# Nanobody loops on a condensation domain

The target is a condensation domain-containing protein from Streptomycetaceae.

Target sequence: MREARLVTAEITGIMTPTTYPLLPEALDSLWSALRFHPLRRPQWVWFERYLAGPCAERVVAERLNYAGPLSLPVVLPGGVQHLRIQWTAAEAGR

Starting nanobody, numbered sequentially along the chain: QVQLVETGGGLVQAGGSLRLSCAASGSTSSIFGIGWFRQAPGKEREFVATIIWGSGRLYYADSVKGRFTISRDNGKNMVYLQMHSLKPEDTAIYYCAARVGLGPIALENYDYWGQGTQVTVSS

Here is the predicted structure of the unmutated complex.
Amino acid sequence: MREARLVTAEITGIMTPTTYPLLPEALDSLWSALRFHPLRRPQWVWFERYLAGPCAERVVAERLNYAGPLSLPVVLPGGVQHLRIQWTAAEAGR
Amino acid sequence: QVQLVETGGGLVQAGGSLRLSCAASGSTSSIFGIGWFRQAPGKEREFVATIIWGSGRLYYADSVKGRFTISRDNGKNMVYLQMHSLKPEDTAIYYCAARVGLGPIALENYDYWGQGTQVTVSS
Repeated sequence: MREARLVTAEITGIMTPTTYPLLPEALDSLWSALRFHPLRRPQWVWFERYLAGPCAERVVAERLNYAGPLSLPVVLPGGVQHLRIQWTAAEAGR
Repeated sequence: QVQLVETGGGLVQAGGSLRLSCAASGSTSSIFGIGWFRQAPGKEREFVATIIWGSGRLYYADSVKGRFTISRDNGKNMVYLQMHSLKPEDTAIYYCAARVGLGPIALENYDYWGQGTQVTVSS
């Protein structure tokens, strides 16, 4: 039986690491945490599409499956933060 | 400070329909989502449906999927729960709730609550 596939998401300095039972919940929380921060407009539009767009769930899931943990720079006036998404590891002891 | 007021509850026969409304007022700019929970006598309050402000995504409990529809009025802080094919087990007090927190969908992550509206489904 496959283990449940939880997802962990964070934004350094903005959103503490949090685990969700469904990927779209994590995406919703990431976007809600970001969308009122002072992102430059091209970055704001890009994150809106990536996290909250109609293809967001499929695109992010495929990316996580293909390439593992995701880390994206978030450029703010106070410095660069990092948005992170990963399948929560259900690693048994080795 | 968010205030939530539910309307639309009542008595309805099994197989019938009701529409619940939730009006949100106050400091609503930070709302992450608004949803509905329900509590039957002697049971714990349970999730029914929610709509997320930023993404517009809708979430439903398995027990109501296909029968209930949550929606939001554009430009207004109004959320609706359209209930169809009602069953006696849907009898409960229905609460509108708003969240500003970033955790998963769970009772403890909803920050503001209405007073509730009674829905009674008779056979």

No binder described here has been made or tested in a laboratory; the structures and the effects on binding are all computed.

## CDR2 and CDR3 near D28 and Y20

Q: The first mutant makes two changes to the starting design, I52S in CDR2 and V100I in CDR3. What happens to predicted binding?

A: Predicted binding is improved, and this mutant becomes the working design. I52 only packs against the target's D28, a helix residue; S52 still packs there and adds a hydrogen bond to it. A small polar side chain probably suits the acidic D28 better than a greasy one. Residue 100 has no steady target contact before or after, and R57 loses its packing on P24, so S52 is the likelier source of the gain, though the two changes are not separated.

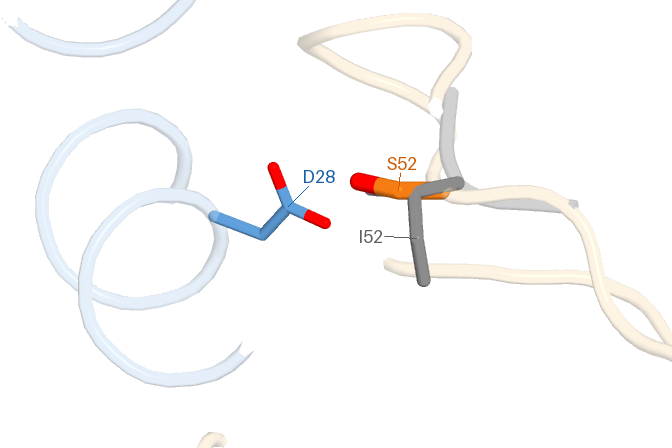
Close-up of I52S beside the target's D28, with the old side chain in gray, the new one in orange and the target in blue. Each close-up shows one of several predicted models, with close polar atoms joined by dashes; some don't hold up in repeat predictions, and the text doesn't count them.

Q: The next mutant combines W53F in CDR2 with P104S and E108S in CDR3. Does it beat the working design?

A: No, computed binding goes down, and the working design stays. P104 packs on the target's Y20 and P21, whereas S104 makes only slight contact with Y20, P21 and E25. W53 merely grazes R35, F53 has no steady contact, and residue 108 has none either way. The lost packing at 104 is the clearest difference, probably because serine is smaller and more polar than proline.

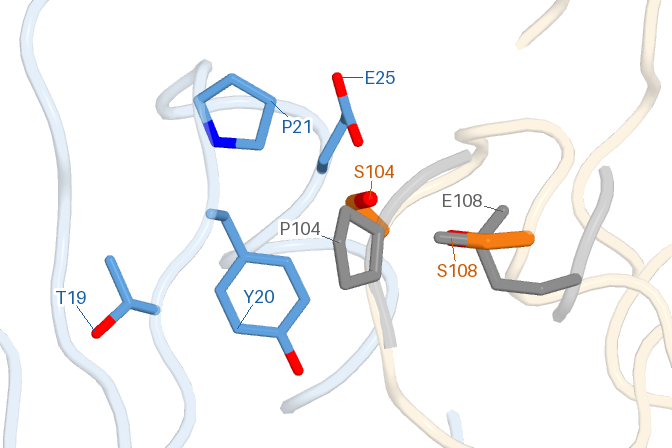
Close-up of P104S and E108S, with the target's T19, Y20, P21 and E25.

## CDR1 and its neighbors

Q: F32N and G33R change two adjacent CDR1 residues, and W53M joins them from CDR2. How does this mutant fare?

A: Predicted affinity decreases sharply, so the changes are dropped. In the working design F32 packs on the target's S32, G33 has no steady contact and W53 touches R35 only lightly. The mutant has no dependable predicted pose, so its new contacts cannot be read. The old contacts are too modest to explain so large a fall, and the three changes cannot be told apart.

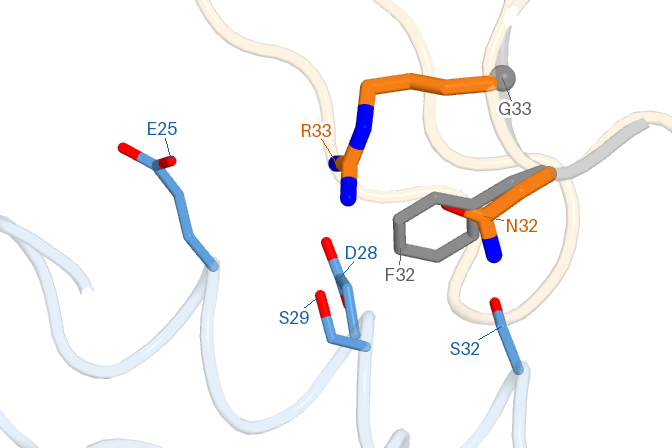
Close-up of F32N and G33R laid onto the working design's pose, with the target's E25, D28, S29 and S32.

Q: What if G33R is paired with P104S instead?

A: Computed binding goes down by a large margin, and the working design is kept. G33 has no steady contact to lose, while P104 packs on Y20 and P21. Serine offers less surface for that packing, which may contribute, but the prediction gives no reliable pose and the pair leaves the effect of R33 open.

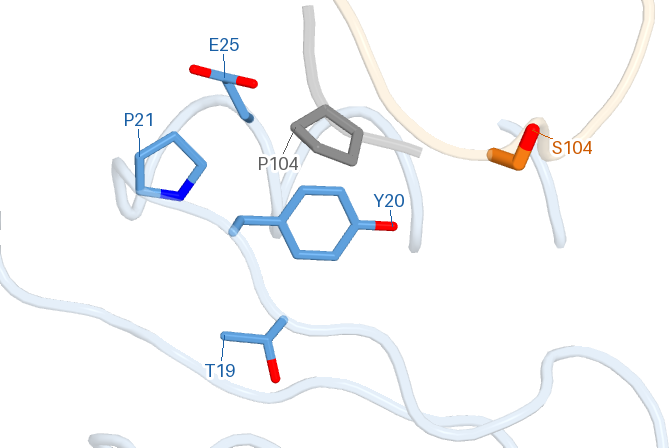
Close-up of P104S laid onto the working design's pose, with the target's T19, Y20, P21 and E25.

## The CDR2 tyrosine and the CDR3 leucine

Q: Y59W in CDR2 and L102F in CDR3 each replace a side chain with a larger one. What is the result?

A: Predicted binding is greatly reduced, and neither change is carried forward. The side chain of Y59 hydrogen-bonds to D28 and to the backbone of P24 and E25, and packs on the latter two. L102 packs among M15, S29 and A33, while its backbone hydrogen-bonds to Y20 and S29. Tryptophan keeps an aromatic ring but lacks tyrosine's hydroxyl, a plausible part of the loss. With no trustworthy pose, the shares of the two changes remain unknown.

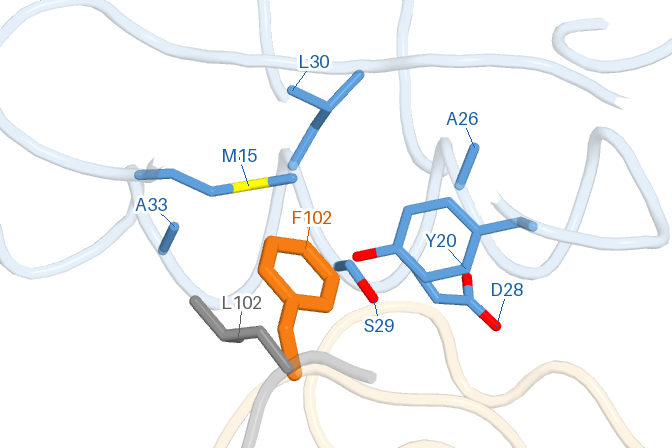
Close-up of L102F laid onto the working design's pose, with target residues including M15, Y20, S29 and A33.

Q: The following mutant carries R57F and Y59R in CDR2 and G103S in CDR3. Where does it land?

A: Far below the working design, which remains in place: predicted affinity decreases strongly. R57 packs on L27 and D28, forms a salt bridge with D28 and hydrogen-bonds to the backbone of L51. Phenylalanine has no charge with which to keep that salt bridge, a likely cost. Y59's contacts are also at stake, G103 makes only glancing contact with T18, Y20 and S29, and no firm pose emerges to divide the blame.

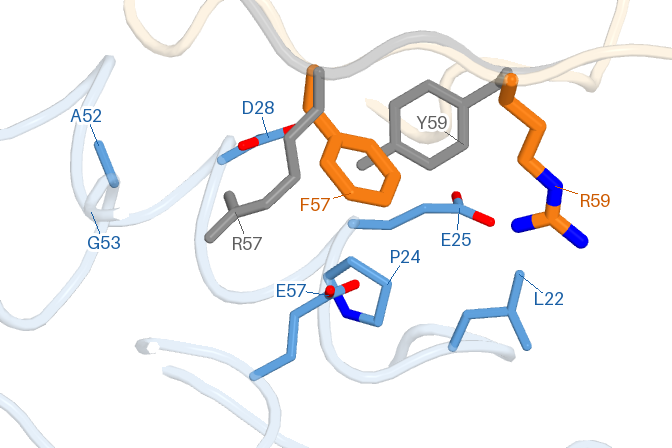
Close-up of R57F and Y59R laid onto the working design's pose, with target residues including P24, E25, D28 and A52.

## CDR1 facing E25, S29 and S32

Q: F32N and G33R return together, this time with R99Q in CDR3 and W53 left alone. Does the new company matter?

A: Predicted binding is improved, and all three changes enter the working design. N32 hydrogen-bonds to the target's S29 and S32 while still packing on S32, and the side chain of R33 hydrogen-bonds to S29 and to the backbone of E25. Polar side chains probably suit this polar patch. Residue 99 has no steady contact before or after, so its part is unclear, as is why the same CDR1 pair does so poorly alongside W53M.

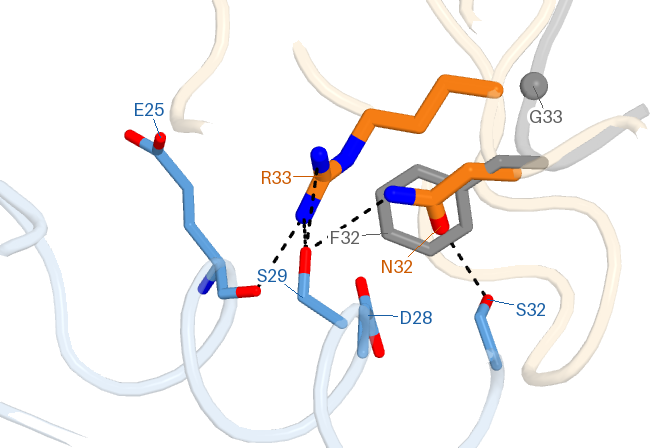
Close-up of F32N and G33R, with the target's E25, D28, S29 and S32.

Q: S29F in CDR1 and W53F in CDR2 both sit at the margin of the interface. What do they do?

A: Predicted binding is essentially unchanged, so the working design stays as it is. Binder residue 29 brushes the target's F36 as serine and as phenylalanine alike; W53 has no steady contact, and F53 only grazes R35. With so little touching the target, a small effect is unsurprising.

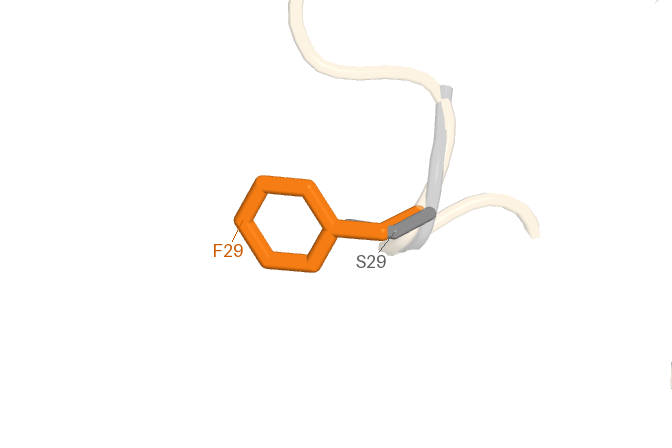
Close-up of S29F, with no target residue near enough to be drawn.

## The CDR3 tip at Y20 and E25

Q: P104M and I105H alter neighboring residues in CDR3. How does the pair score against the working design?

A: Computed binding goes down heavily, and the pair is discarded. P104 packs on Y20; I105 packs on E25 and holds it with a backbone hydrogen bond. Histidine is more polar than isoleucine and may pack less well, but methionine is hydrophobic, so loss of greasiness cannot explain position 104. The mutant's pose is too uncertain to say more.

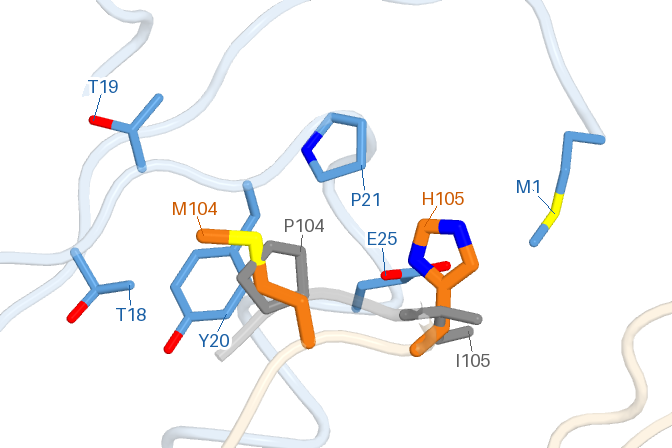
Close-up of P104M and I105H, with target residues including T19, Y20, P21 and E25.

Q: S29F now appears with P104S and L107E. What follows?

A: Predicted affinity decreases by a wide margin, and the working design holds. S104 shifts its packing from Y20 to P21, and G103 gains a backbone hydrogen bond to S29. Elsewhere, N32 loses its hydrogen bond to S29 and its packing on S32, and R33 loses its bond to S29. Residue 107 has no steady contact in either form, and F29 still only brushes F36. The lost CDR1 contacts probably outweigh the one gained, but which change displaces them is not isolated.

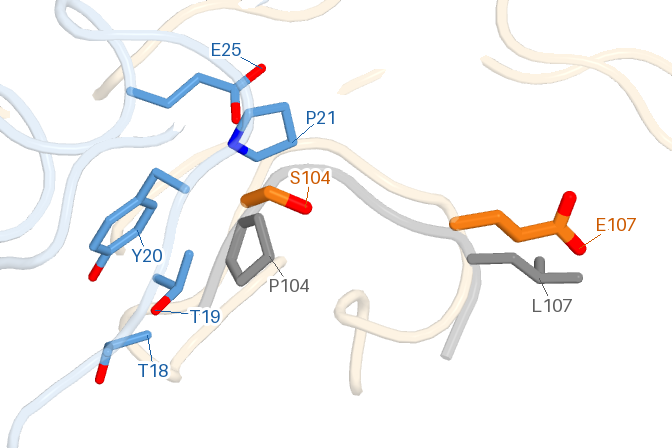
Close-up of P104S and L107E, with target residues including T18, Y20, P21 and E25.

## CDR2 at D28, CDR3 at E25

Q: S52I restores the starting residue in CDR2, and S55Q lengthens a nearby side chain. Is the pair tolerated?

A: It is not; predicted binding is reduced severely, and both serines stay. S52 and S55 each hydrogen-bond to D28, and S55 also packs on A52. Isoleucine cannot make a side-chain hydrogen bond, while glutamine can but is bulkier, so size may matter at 55. The pose is unresolved, and the changes are not tested singly.

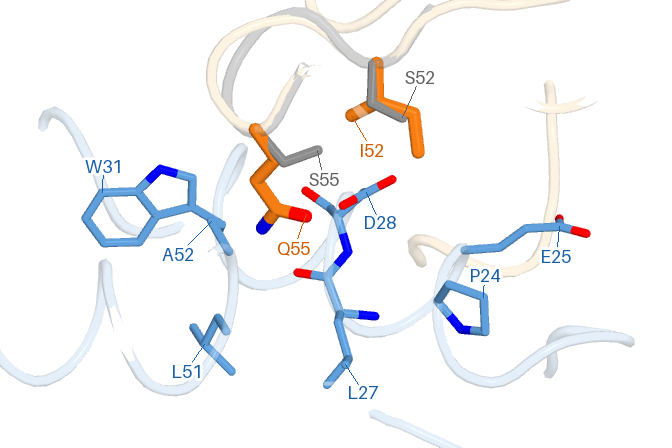
Close-up of S52I and S55Q laid onto the working design's pose, with target residues including D28, W31, L51 and A52.

Q: N32D in CDR1 is a change of similar size but new charge, and I105A trims CDR3. What is the outcome?

A: A large loss: computed binding goes down, and the working design is retained. N32 hydrogen-bonds to S29 and S32, and I105 packs on E25. Aspartate adds a negative charge near the target's acidic D28, while alanine has less surface for packing; either could hurt. No settled pose is available to choose between them.

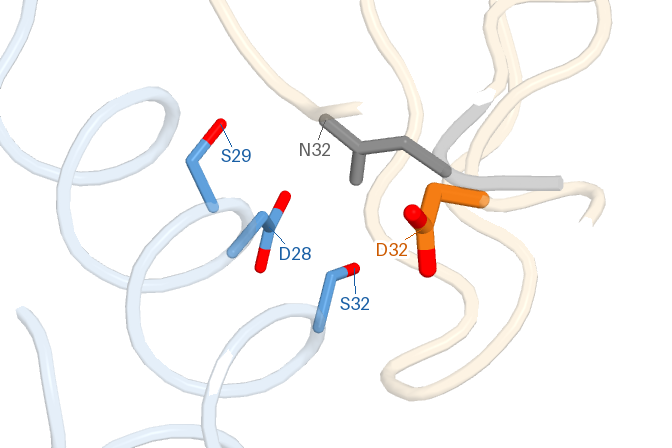
Close-up of N32D laid onto the working design's pose, with the target's D28, S29 and S32.

Q: I105A is tried again, now with R57H in CDR2. Does this pairing do better?

A: Predicted affinity again decreases greatly, and the pairing is set aside. R57 has its salt bridge with D28 and its hydrogen bond to the backbone of L51. Histidine is shorter and usually carries less positive charge, so it probably replaces arginine poorly. I105A may add to the damage, and the pose is not reliable enough to tell.

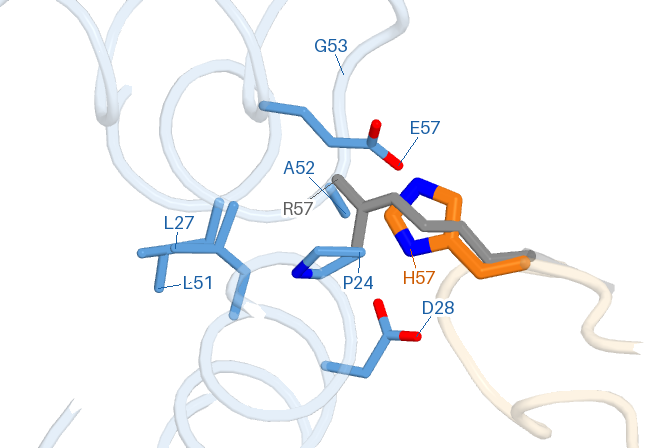
Close-up of R57H laid onto the working design's pose, with target residues including D28, L51, A52 and E57.

## Combined changes across the three CDRs

Q: S29T and N32G alter CDR1, while P104Y puts an aromatic ring in CDR3. What does the prediction say?

A: Predicted binding is much reduced, and the working design is unchanged. G32 barely meets S32 and loses N32's hydrogen bonds, as glycine has no side chain to make them. R33 also loses its bond to S29. Y104 packs on P21 rather than Y20, R57 gains packing on L27, and T29 still just brushes F36. The gains evidently do not compensate, though the changes are not separated.

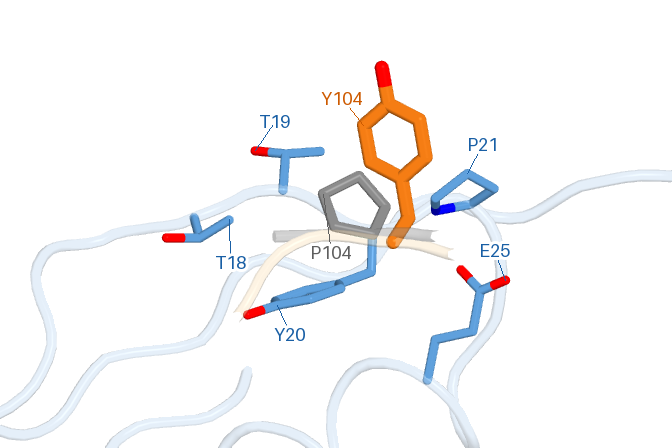
Close-up of P104Y, with target residues including T18, Y20, P21 and E25.

Q: G54E and R57H in CDR2 are joined by I105Q in CDR3. How does this mutant compare?

A: Computed binding goes down steeply, and none of the three is kept. G54 has only slight contact with W31 and R35, whereas R57 and I105 are both well engaged, with D28 and E25 respectively. Weakening the charge at 57 is a likely contributor. The effect of E54 cannot be judged, since no clear pose is predicted.

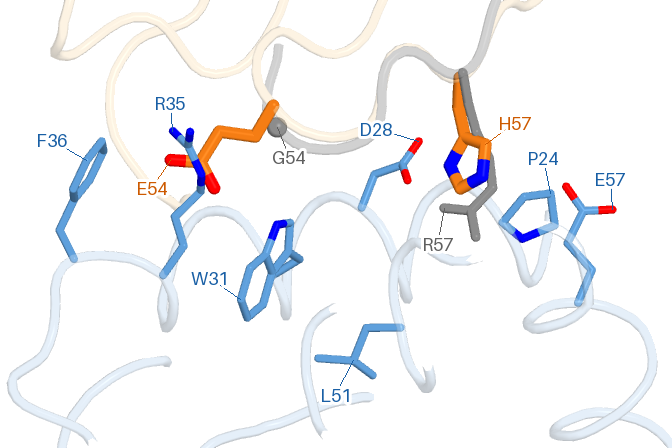
Close-up of G54E and R57H laid onto the working design's pose, with target residues including D28, W31, R35 and L51.

Q: S29T and R33L change CDR1, and L102V slightly shortens a CDR3 side chain. Is the working design surpassed?

A: It is not, and by a wide gap: predicted affinity decreases. R33 hydrogen-bonds through its side chain to S29 and the backbone of E25, which leucine cannot do. Valine is also smaller than the leucine that packs on M15, S29 and A33. Either loss may count, but the prediction is too unsure of the pose to rank them.

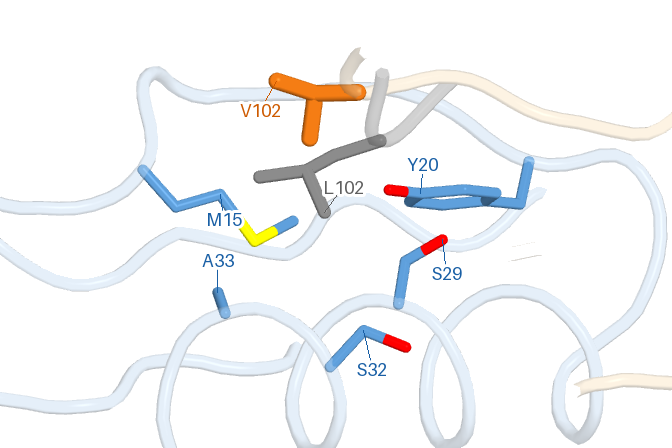
Close-up of L102V laid onto the working design's pose, with target residues including M15, Y20, S29 and A33.

Q: Y59A strips a CDR2 side chain back, while P104L keeps CDR3 hydrophobic. What happens?

A: Predicted binding is reduced drastically, and the working design stands. Alanine has neither the ring nor the hydroxyl through which Y59 engages P24, E25 and D28, a probable cause of much of the loss. P104's packing on Y20 is also disturbed or lost in some unknown way, as the pose is not dependable.

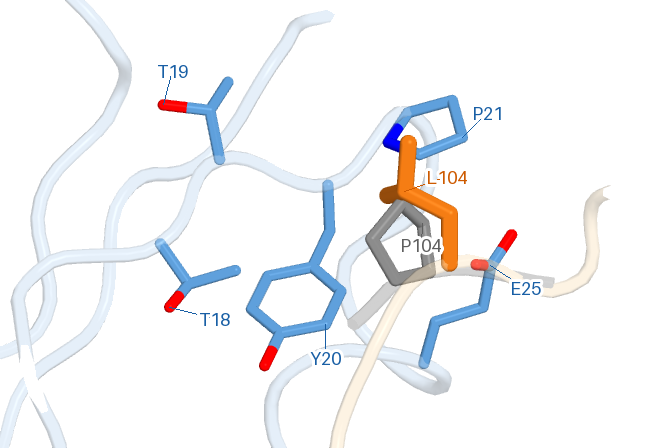
Close-up of P104L laid onto the working design's pose, with target residues including T19, Y20, P21 and E25.

Q: N32S in CDR1 comes with R57F and Y59Q in CDR2. Can this polar and aromatic reshuffle hold on?

A: Computed binding goes down very substantially, and the working design is again retained. All three original residues hydrogen-bond to the target, and R57 adds its salt bridge with D28. Phenylalanine cannot supply that charge, and glutamine lacks tyrosine's ring. These losses probably combine, but without a credible pose their shares stay unknown.

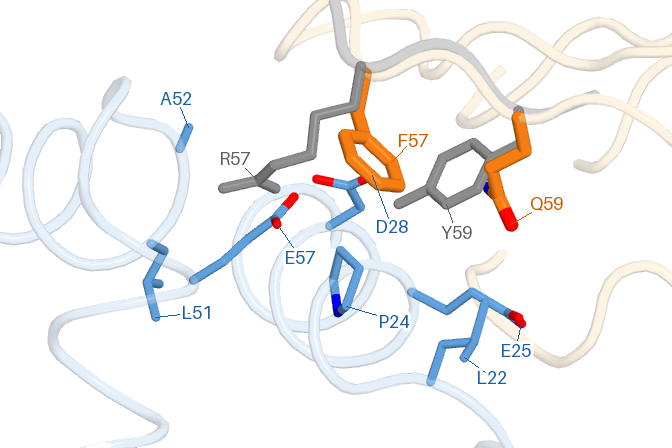
Close-up of R57F and Y59Q laid onto the working design's pose, with target residues including P24, E25, D28 and L51.

## The whole interface

The best design overall is the working design last updated by F32N, G33R and R99Q, which also carries I52S and V100I. Its predicted binding is far better than the starting design's, and its modelled interface is confident.

Final design: QVQLVETGGGLVQAGGSLRLSCAASGSTSSINRIGWFRQAPGKEREFVATISWGSGRLYYADSVKGRFTISRDNGKNMVYLQMHSLKPEDTAIYYCAAQIGLGPIALENYDYWGQGTQVTVSS

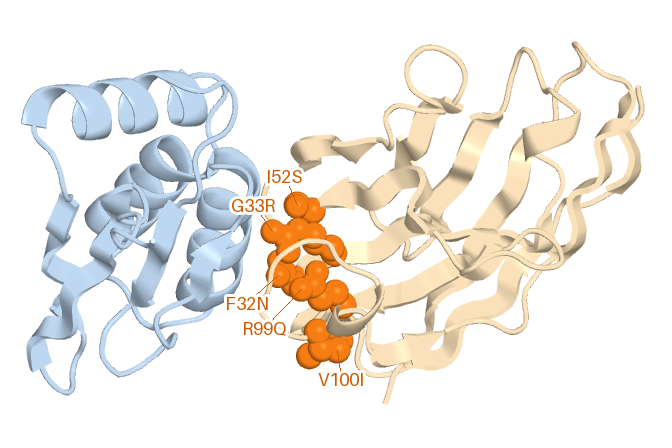
The whole final complex, with the target in pale blue, the binder in pale orange and the side chains that differ from the start as orange spheres.

## What this target wants from a binder

The predictions favor a polar, partly positive surface around D28. R57 supplies charge, and every mutant that replaces it with phenylalanine or histidine falls far behind. Small serines at 52 and 55 suit the same spot, though the evidence at 55 comes from one paired mutant. Y59 appears to need both its ring and its hydroxyl, since tryptophan, arginine, alanine and glutamine all accompany large losses.

In CDR1, asparagine at 32 and arginine at 33 are favored for hydrogen bonding to S29, S32 and the backbone of E25, but their benefit depends on what else changes. In CDR3, the predictions favor leucine at 102, proline at 104 and isoleucine at 105. Larger and smaller residues fail at 102, and serine, methionine, tyrosine and leucine all fail at 104, always in combination with other changes.

What to avoid, then, is losing the positive charge at 57, trimming or polarizing 105, and adding negative charge near D28, this last being a tentative lesson. Positions 29 and 53 look more forgiving: phenylalanine at both leaves predicted binding unchanged.